Designing a nanobody against a Thermoprotei CRM domain

A single phenylalanine, set in a helix, is the only aromatic residue at this site on a CRM domain-containing protein from Thermoprotei. Around it lie charged helical residues and loops that offer both backbone and nonpolar side chains. Every structure and every change in binding described here is computed, and none is confirmed by measurement.

Target: MSSEKEFRRKLERRDVNRIMSTEKAVIRIGVKGLTEGLLNEIKRQLNARGVIKIRVLKSVREKITEEDLKEFLRKINARIISRRGYVYLVAKT

Starting nanobody: QVQLQESGGGLVAAGGSLRLSCAASGNTSDISVVGWYRQAPGKERELVASITILDLTNYADSVKGRFTISRDNAKNTVYLAMASLKPEDTAVYYCAAVANKDIVFLRPKEEEYDYWGQGTQVTVSS

In silico complex, binder last:
């Protein structure tokens, strides 16, 4: 039982690293910022995909901190599970 | 058009508390962010706290743990609860609003605020 959970945990980490390095972002956060519409779209994509990649575009990086994004995602019971620069991997809590 | 009216300012002893109110009237459904700014004599105006229509909040480091921003949508009012006040909190306090429900940033630049109140004086005596 514990070794199966450890294997699944390792496999998930390997998949996270691959996704972060190769996959295109599903959601891009741009000039409109952290709107209700964006929150609803993230929720829809998480329901469909389980884990999604979100990119904060260069034009708004100084306006949106990681803490802002965390609080925003908490509204839909989502959390950041990995970060590479301004690209975030997000899953349901 | 949106009008903002601050209230709740006054003179208070150090360590005391005040609650500021920012009442909005007019076409308030377009408001996406409300911020509280303050300006002490001889200083530049600075952000104190902000709140979005999704209740995301931001605080200046100098007020974290002492000030709380909140809103009452039914009353179209945003509050700034100030506790453990210090003489350095003495300033004119302004509320400001971004009126574009389609663009929501917790940290708008000062020039992005469309409406400003007249200000309310807060004086903290030692």
């Amino acid at each position: 039982m514990s070794s199966e959970k450890e294997f699944r945990r390792k496999l998930e980490r390997r998949d996270v690293n691959r996704i972060m390095s190769t996959e295109k972002a599903v959601i891009r956060i741009g000039v409109k910022g952290l709107t209700e519409g964006l929150l609803n779209e993230i929720k829809r994509q998480l329901n469909a995909r389980g884990v999604i990649k979100i990119r904060v575009l260069k034009s708004v990086r100084e306006k949106i901190t990681e803490e802002d994004l965390k609080e925003f995602l908490r509204k839909i019971n989502a959390r950041i599970i990995s970060r590479r620069g301004y690209v975030y991997l997000v899953a349901k809590t | 058009q949106v009008q903002l009216q601050e209230s709740g300012g006054g003179l208070v002893a150090a360590g005391g508390s005040l609650r500021l109110s920012c009442a909005a009237s007019g076409n308030t459904s377009d408001i996406s962010v409300v911020g509280w700014y303050r300006q002490a004599p001889g200083k530049e105006r600075e952000l104190v706290a902000s709140i979005t229509i999704l209740d995301l909040t931001n605080y200046a480091d100098s007020v974290k743990g002492r000030f709380t921003i909140s809103r009452d949508n039914a009353k179209n009012t945003v509050y700034l609860a100030m506790a453990s006040l210090k003489p350095e909190d003495t300033a004119v306090y302004y509320c400001a609003a971004v009126a574009n429900k389609d663009i929501v940033f917790l940290r708008p630049k000062e020039e992005e605020y469309d409406y400003w109140g007249q200000g309310t004086q807060v004086t903290v005596s030692s």

Numbering runs sequentially along each chain, without an antibody scheme. All substitutions are in the binder, which initially meets the target through its CDR2 and CDR3 loops. Each design is made from the incumbent, the best so far, and replaces it only if predicted to bind better.

Do Ser29His, Leu56Ile and Glu112Asp disrupt association with the target?

Prediction: Yes, association is disrupted, and the starting design stays. In CDR2, Leu56 rests against target Leu34, Glu71 and Phe72, while Glu112 in CDR3 forms a salt bridge with target Lys63. Ser29 in CDR1 has no steady contact. The variant has no reliable pose; altered branching at 56 or shorter reach at 112 could be responsible.

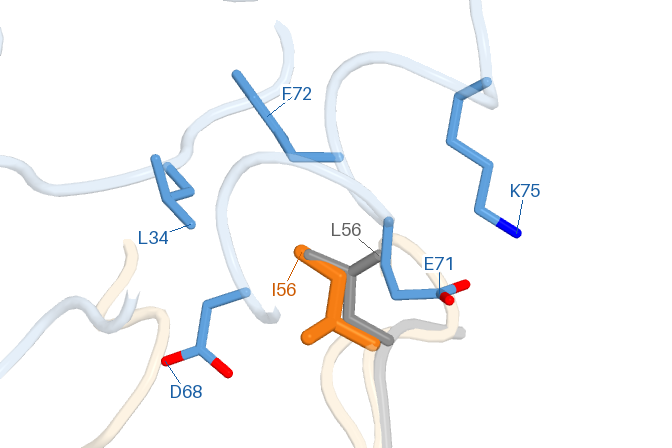
Leu56Ile is overlaid on the earlier pose near target Leu34, Glu71 and Phe72, with the old side chain gray, the new one orange and target residues blue. Each close-up shows one of several predicted models, with close polar atoms joined by dashes; the discussion ignores those that don't recur across predictions.

Does the design with Leu54Tyr, Asp102Glu and Arg107Tyr outperform the incumbent at binding?

Prediction: No, it underperforms and is set aside. Leu54 in CDR2 lies against target Thr35, Glu36 and Phe72. In CDR3, Asp102 only grazes the target, but Arg107 pairs with target Asp68, a salt bridge that tyrosine cannot make. With no dependable placement for the variant, that loss is just one possible cause.

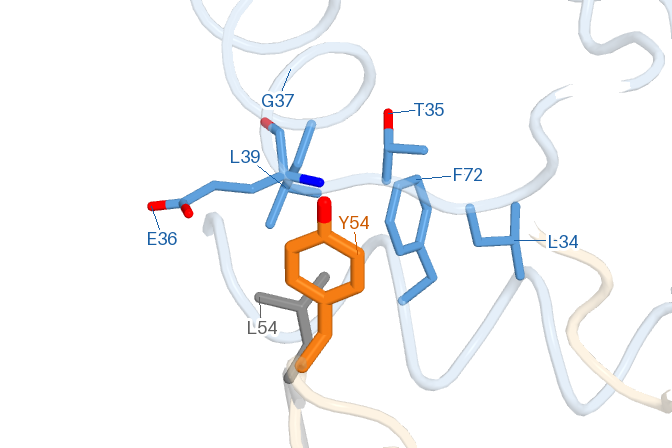
Leu54Tyr is overlaid on the earlier pose beside target Thr35, Glu36 and Phe72.

Is Val104His bad news for binding?

Prediction: Yes, it is bad news, and valine stays. Val104 in CDR3 makes backbone-to-backbone hydrogen bonds with target Lys32 and Leu34 and leans on Thr35. The histidine variant cannot be placed with confidence. Valine favors an extended backbone, and a larger, polar ring may fit poorly where the chains run so close.

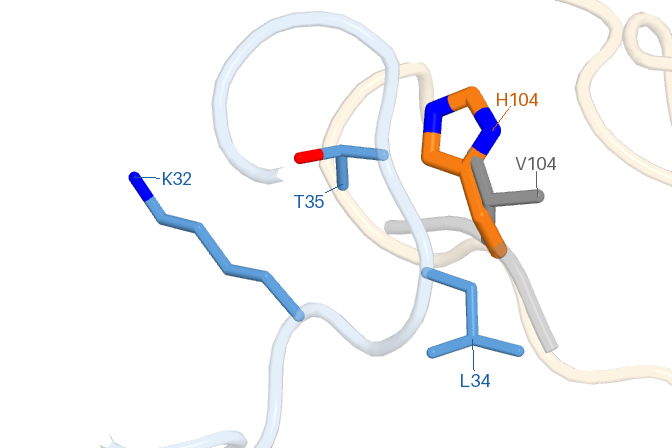
Val104His is shown with target Lys32, Leu34 and Thr35.

Do Phe105Lys, Leu106Tyr and Arg107Asp disrupt association?

Prediction: Yes, it is disrupted, so none is kept. In CDR3, Phe105 nestles among target Val31, Lys32, Gly33, Val60, Lys63 and Ile64, while Leu106 only brushes Asp68. No convincing pose emerges. Lysine would bring positive charge between target lysines, and aspartate at 107 would face the like-charged Asp68, so either may hurt.

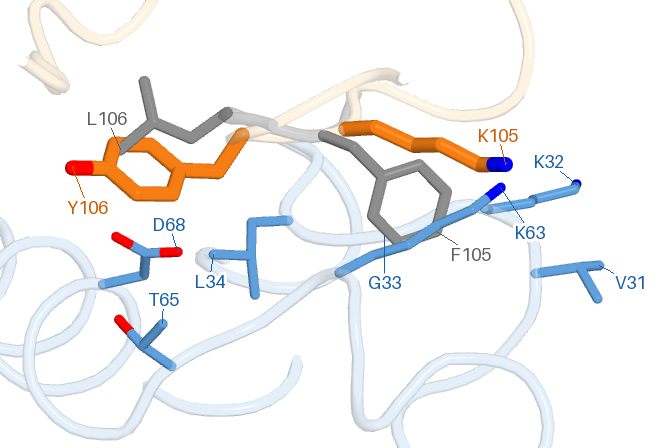
Phe105Lys and Leu106Tyr are overlaid on the earlier pose near target Val31, Lys32, Lys63 and Asp68.

Does the design with Ile103Phe, Phe105Arg and Leu106Gly outperform the incumbent?

Prediction: No, it binds less well and is dropped. Ile103 in CDR3 rests on target Lys32, but the variant's contacts are uncertain. Arginine again puts charge where Phe105 has nonpolar neighbors, and glycine may loosen the loop. The effects cannot be separated.

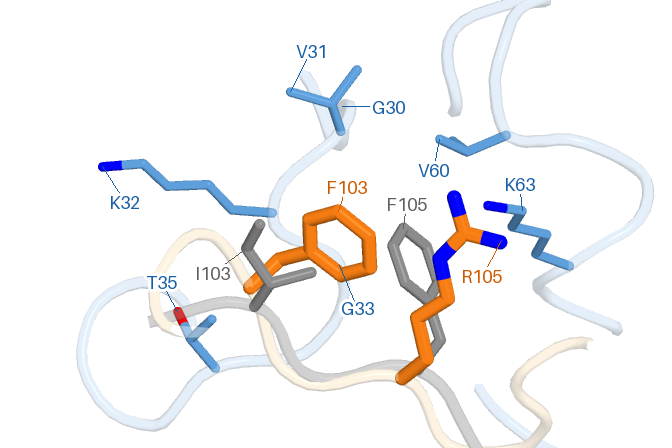
Phe105Arg and Ile103Phe are overlaid on the earlier pose near target Val31, Lys32, Val60 and Lys63.

Are Val104Pro, Phe105Tyr and Leu106Phe bad news for binding?

Prediction: Yes, binding suffers, and the incumbent stands. No trustworthy pose is found. Proline lacks the backbone amide hydrogen, so it probably cannot fully reproduce Val104's pairing with the target loop. The added hydroxyl at 105 and ring at 106 may also contribute.

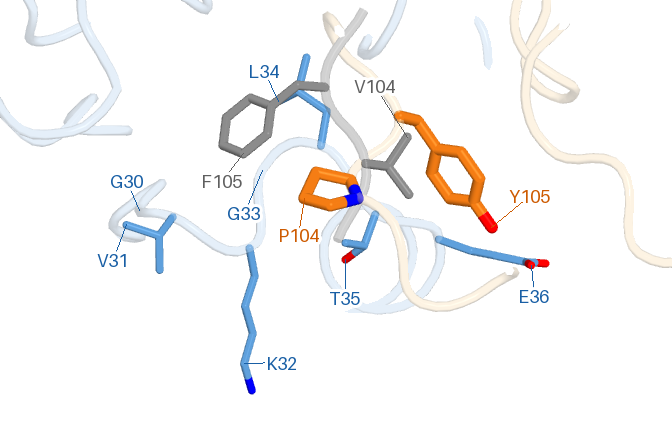
Phe105Tyr and Val104Pro are shown with target Val31, Lys32, Leu34 and Thr35.

Does Leu56Arg disrupt association?

Prediction: Yes, it does, and leucine stays. Target Glu71 might seem an inviting partner for arginine, but the variant does not settle into a clear pose. Leu56 also covers target Leu34 and Phe72, which suggests that nonpolar fit matters more here than opposite charge.

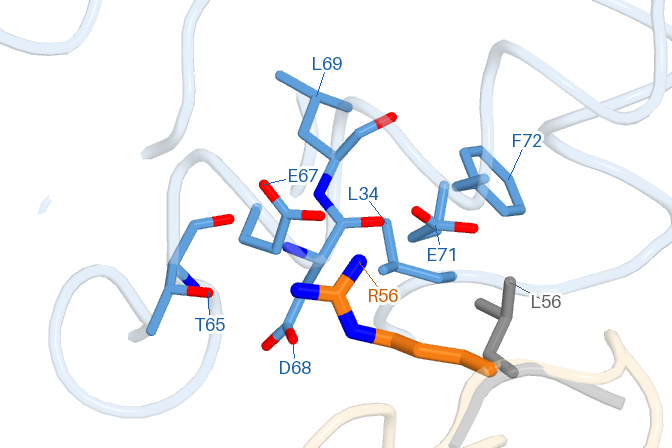
Leu56Arg is overlaid on the earlier pose near target Leu34, Asp68, Glu71 and Phe72.

Does the design with Ser29Phe and Glu112Leu outperform the incumbent?

Prediction: Yes, by a large margin, and it becomes the incumbent. Neither new side chain touches the target steadily, and the salt bridge to target Lys63 is gone. Elsewhere, binder Leu56 gains packing against target Lys75, while binder Arg107 loses its packing on target Thr65. These contacts do not explain so large a gain; an indirect effect on loop shape is possible.

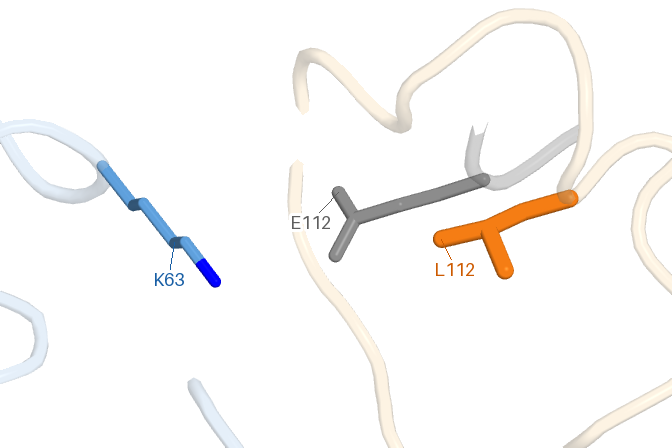
Glu112Leu is shown with target Lys63.

Are Phe29Ser and Val104Ile bad news for binding?

Prediction: Yes, very bad news, and both are discarded. The variant has no reliable placement. Isoleucine could in principle keep Val104's backbone bonds, but its extra carbon may crowd target Thr35. Losing Phe29, which makes no steady contact, could equally be the cause.

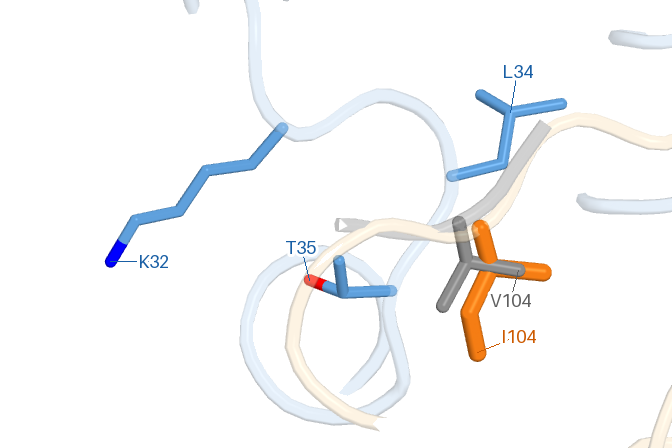
Val104Ile is shown with target Lys32, Leu34 and Thr35.

Does Arg107Lys disrupt association?

Prediction: Yes, severely, so arginine remains. In the incumbent, Arg107 forms a salt bridge with target Asp68 and a hydrogen bond to the backbone of target Lys63. Lysine keeps the charge, yet the pose becomes uncertain. Arginine's longer reach and broad guanidinium group probably let it serve both partners.

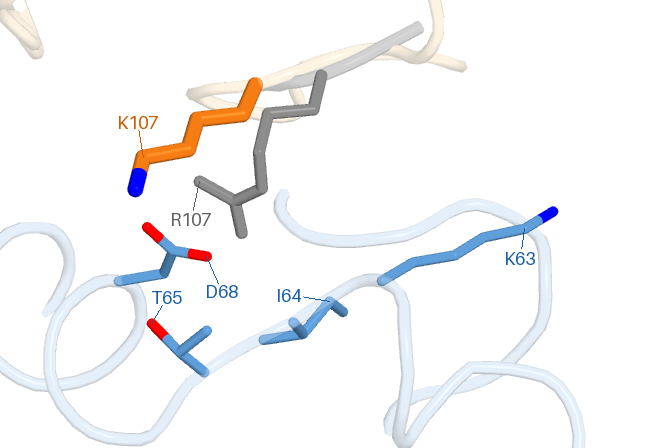
Arg107Lys is shown with target Lys63, Thr65 and Asp68.

Does the design with Leu54Phe and Asp102Ser outperform the incumbent?

Prediction: No, it falls far short and is dropped. Leu54 now sits against target Glu36, Leu39 and Phe72, whereas Asp102 only skims target Lys32 and Thr35. No clear binding arrangement remains. A rigid ring may be too bulky at 54, although removing a negative charge near Lys32 may also matter.

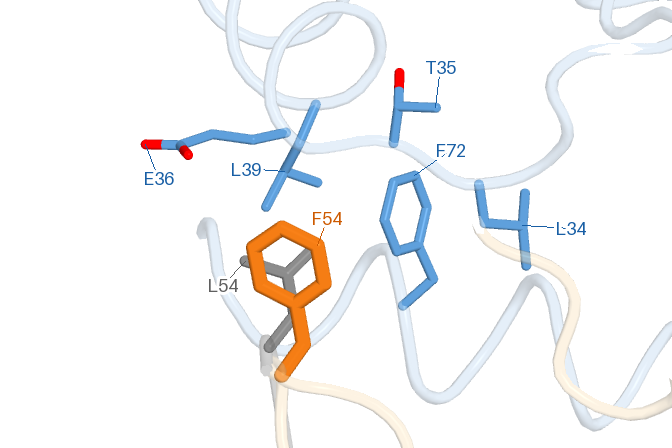
Leu54Phe is shown with target Glu36, Leu39 and Phe72.

Are Val34Met and Ile103Tyr bad news for binding?

Prediction: Yes, binding is much weaker, and neither is kept. The variant cannot be confidently positioned. Binder Val34 in CDR1 has no steady target contact, so methionine would presumably act through the nanobody's own structure. Tyrosine may fit less well than Ile103 against target Lys32.

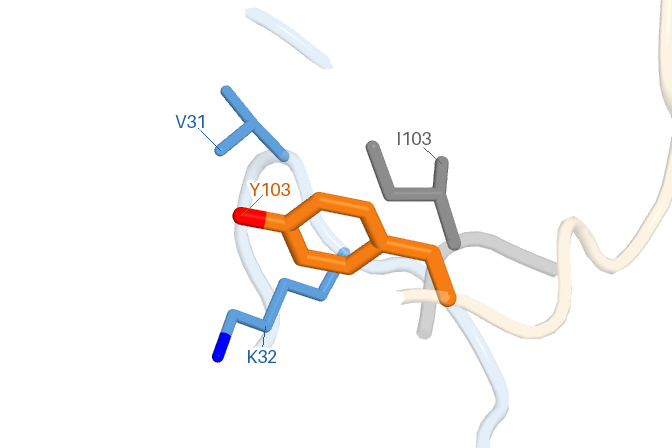
Ile103Tyr is overlaid on the earlier pose beside target Val31 and Lys32.

Does Ile103Arg disrupt association?

Prediction: Yes, association weakens, and the incumbent holds. Isoleucine lies against target Lys32, but arginine hardly reaches it, and binder Asp102 packs there instead. Lost nonpolar contact and a positive charge beside a lysine are plausible costs in this design.

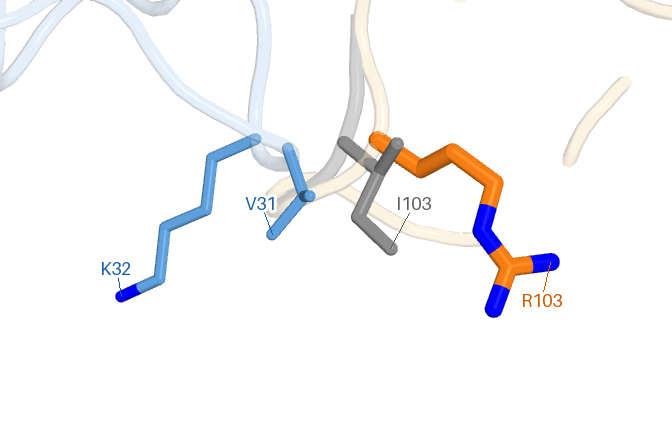
Ile103Arg is shown with target Val31 and Lys32.

Does the design with Asp30Asn, Asp55Glu and Ile103Arg outperform the incumbent?

Prediction: Yes, it outperforms, and all three are carried forward. Arg103 again gives way to Asp102 on target Lys32. Position 30 in CDR1 has no steady contact before or after, and position 55 in CDR2 still only grazes target Lys75. Since Ile103Arg alone is unfavorable, the gain seems to need one or both companions, though the contacts do not show why.

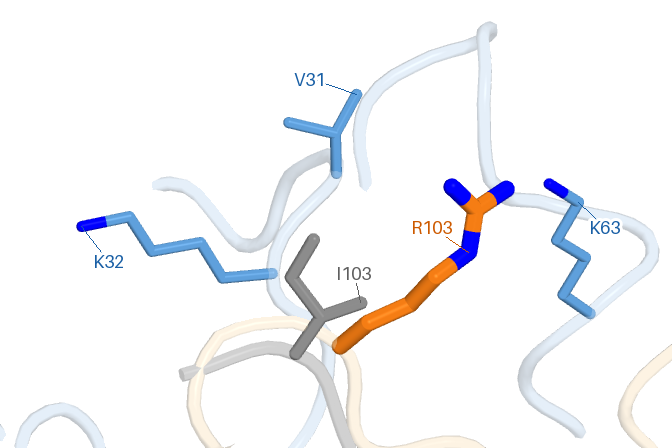
Ile103Arg is shown with target Val31, Lys32 and Lys63.

Are Val33Ala, Ala99Glu and Arg103Ile bad news for binding?

Prediction: Yes, very much so, and the incumbent stays. No dependable pose results. Binder Val33 in CDR1 and Ala99 in CDR3 have no steady target contact, and isoleucine at 103 works in earlier designs. Shrinking residue 33 or charging residue 99 may therefore disturb the support for the loops.

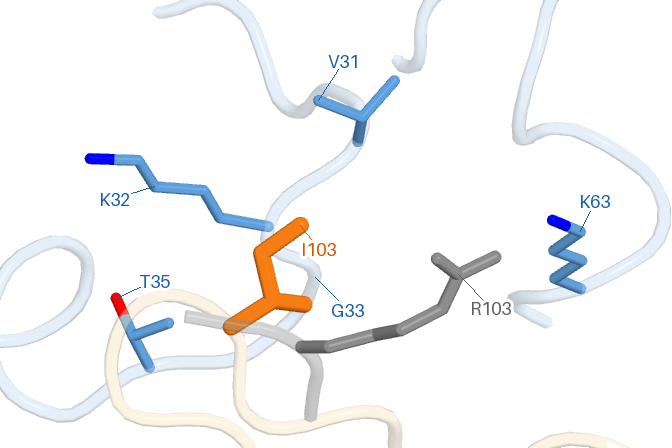
Arg103Ile is overlaid on the earlier pose near target Val31, Lys32 and Lys63.

Does Leu54Tyr alone disrupt association?

Prediction: Yes, severely, so leucine is retained. Leu54 fits against target Glu36 and Phe72, with a backbone hydrogen bond involving target Lys75, whereas the tyrosine variant has no convincing pose. Every design with an aromatic ring here fares worse, which suggests limited room.

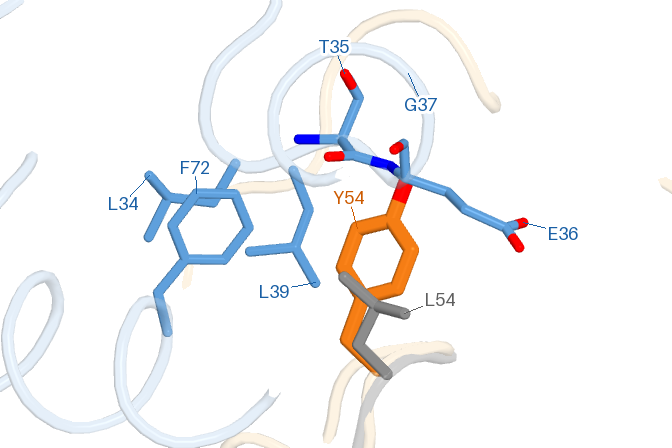
Leu54Tyr is overlaid on the earlier pose near target Glu36, Leu39 and Phe72.

Does the Leu112Glu variant outperform the incumbent?

Prediction: Yes, it outperforms and takes over. Leucine makes no steady contact, while the restored glutamate lightly touches target Lys63. The original salt bridge does not return, but looser electrostatic attraction may help. This also points to Ser29Phe as the likelier source of the earlier large gain, although the background has since changed.

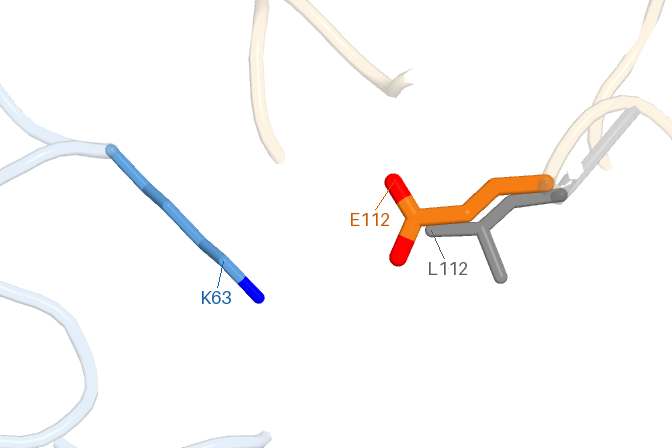
Leu112Glu is shown with target Lys63.

The best design overall carries Ser29Phe, Asp30Asn, Asp55Glu and Ile103Arg. It has a confidently modelled interface and is predicted to bind far better than the starting nanobody.

Final nanobody: QVQLQESGGGLVAAGGSLRLSCAASGNTFNISVVGWYRQAPGKERELVASITILELTNYADSVKGRFTISRDNAKNTVYLAMASLKPEDTAVYYCAAVANKDRVFLRPKEEEYDYWGQGTQVTVSS

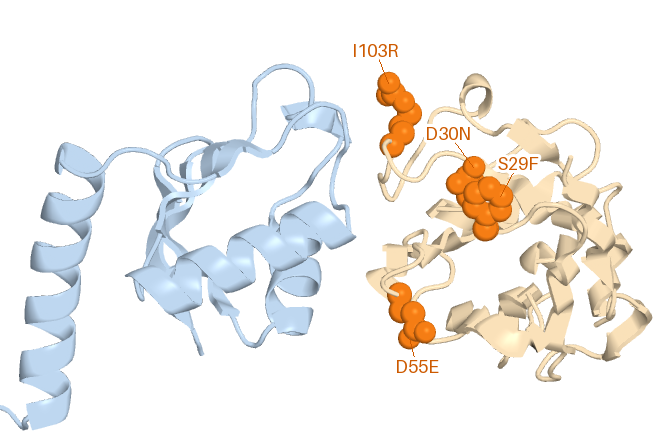
The final complex shows the target in pale blue and the binder in pale orange, with side chains that differ from the start as orange spheres.

What does this target want from a binder? In CDR2, the predictions favor leucines at 54 and 56 against target Phe72 and its neighbors. In CDR3, they favor a compact valine at 104, whose backbone pairs with target Lys32 and Leu34, and arginine at 107 facing target Asp68. Phenylalanine at 105 fills the patch around target Val31, Val60 and Ile64, though it is never replaced on its own. Glutamate at 112 is preferred to leucine near target Lys63.

The predictions also favor keeping Phe29, Asn30 and Glu55, without a clear explanation from contacts. Arg103 succeeds only alongside the last two, and it sits near the like charge of target Lys63. Avoid tyrosine at 54, arginine at 56, histidine at 104 and even lysine at 107, each predicted to weaken binding by itself. On less direct evidence, avoid other rings at 54, proline at 104 and positive charge at 105.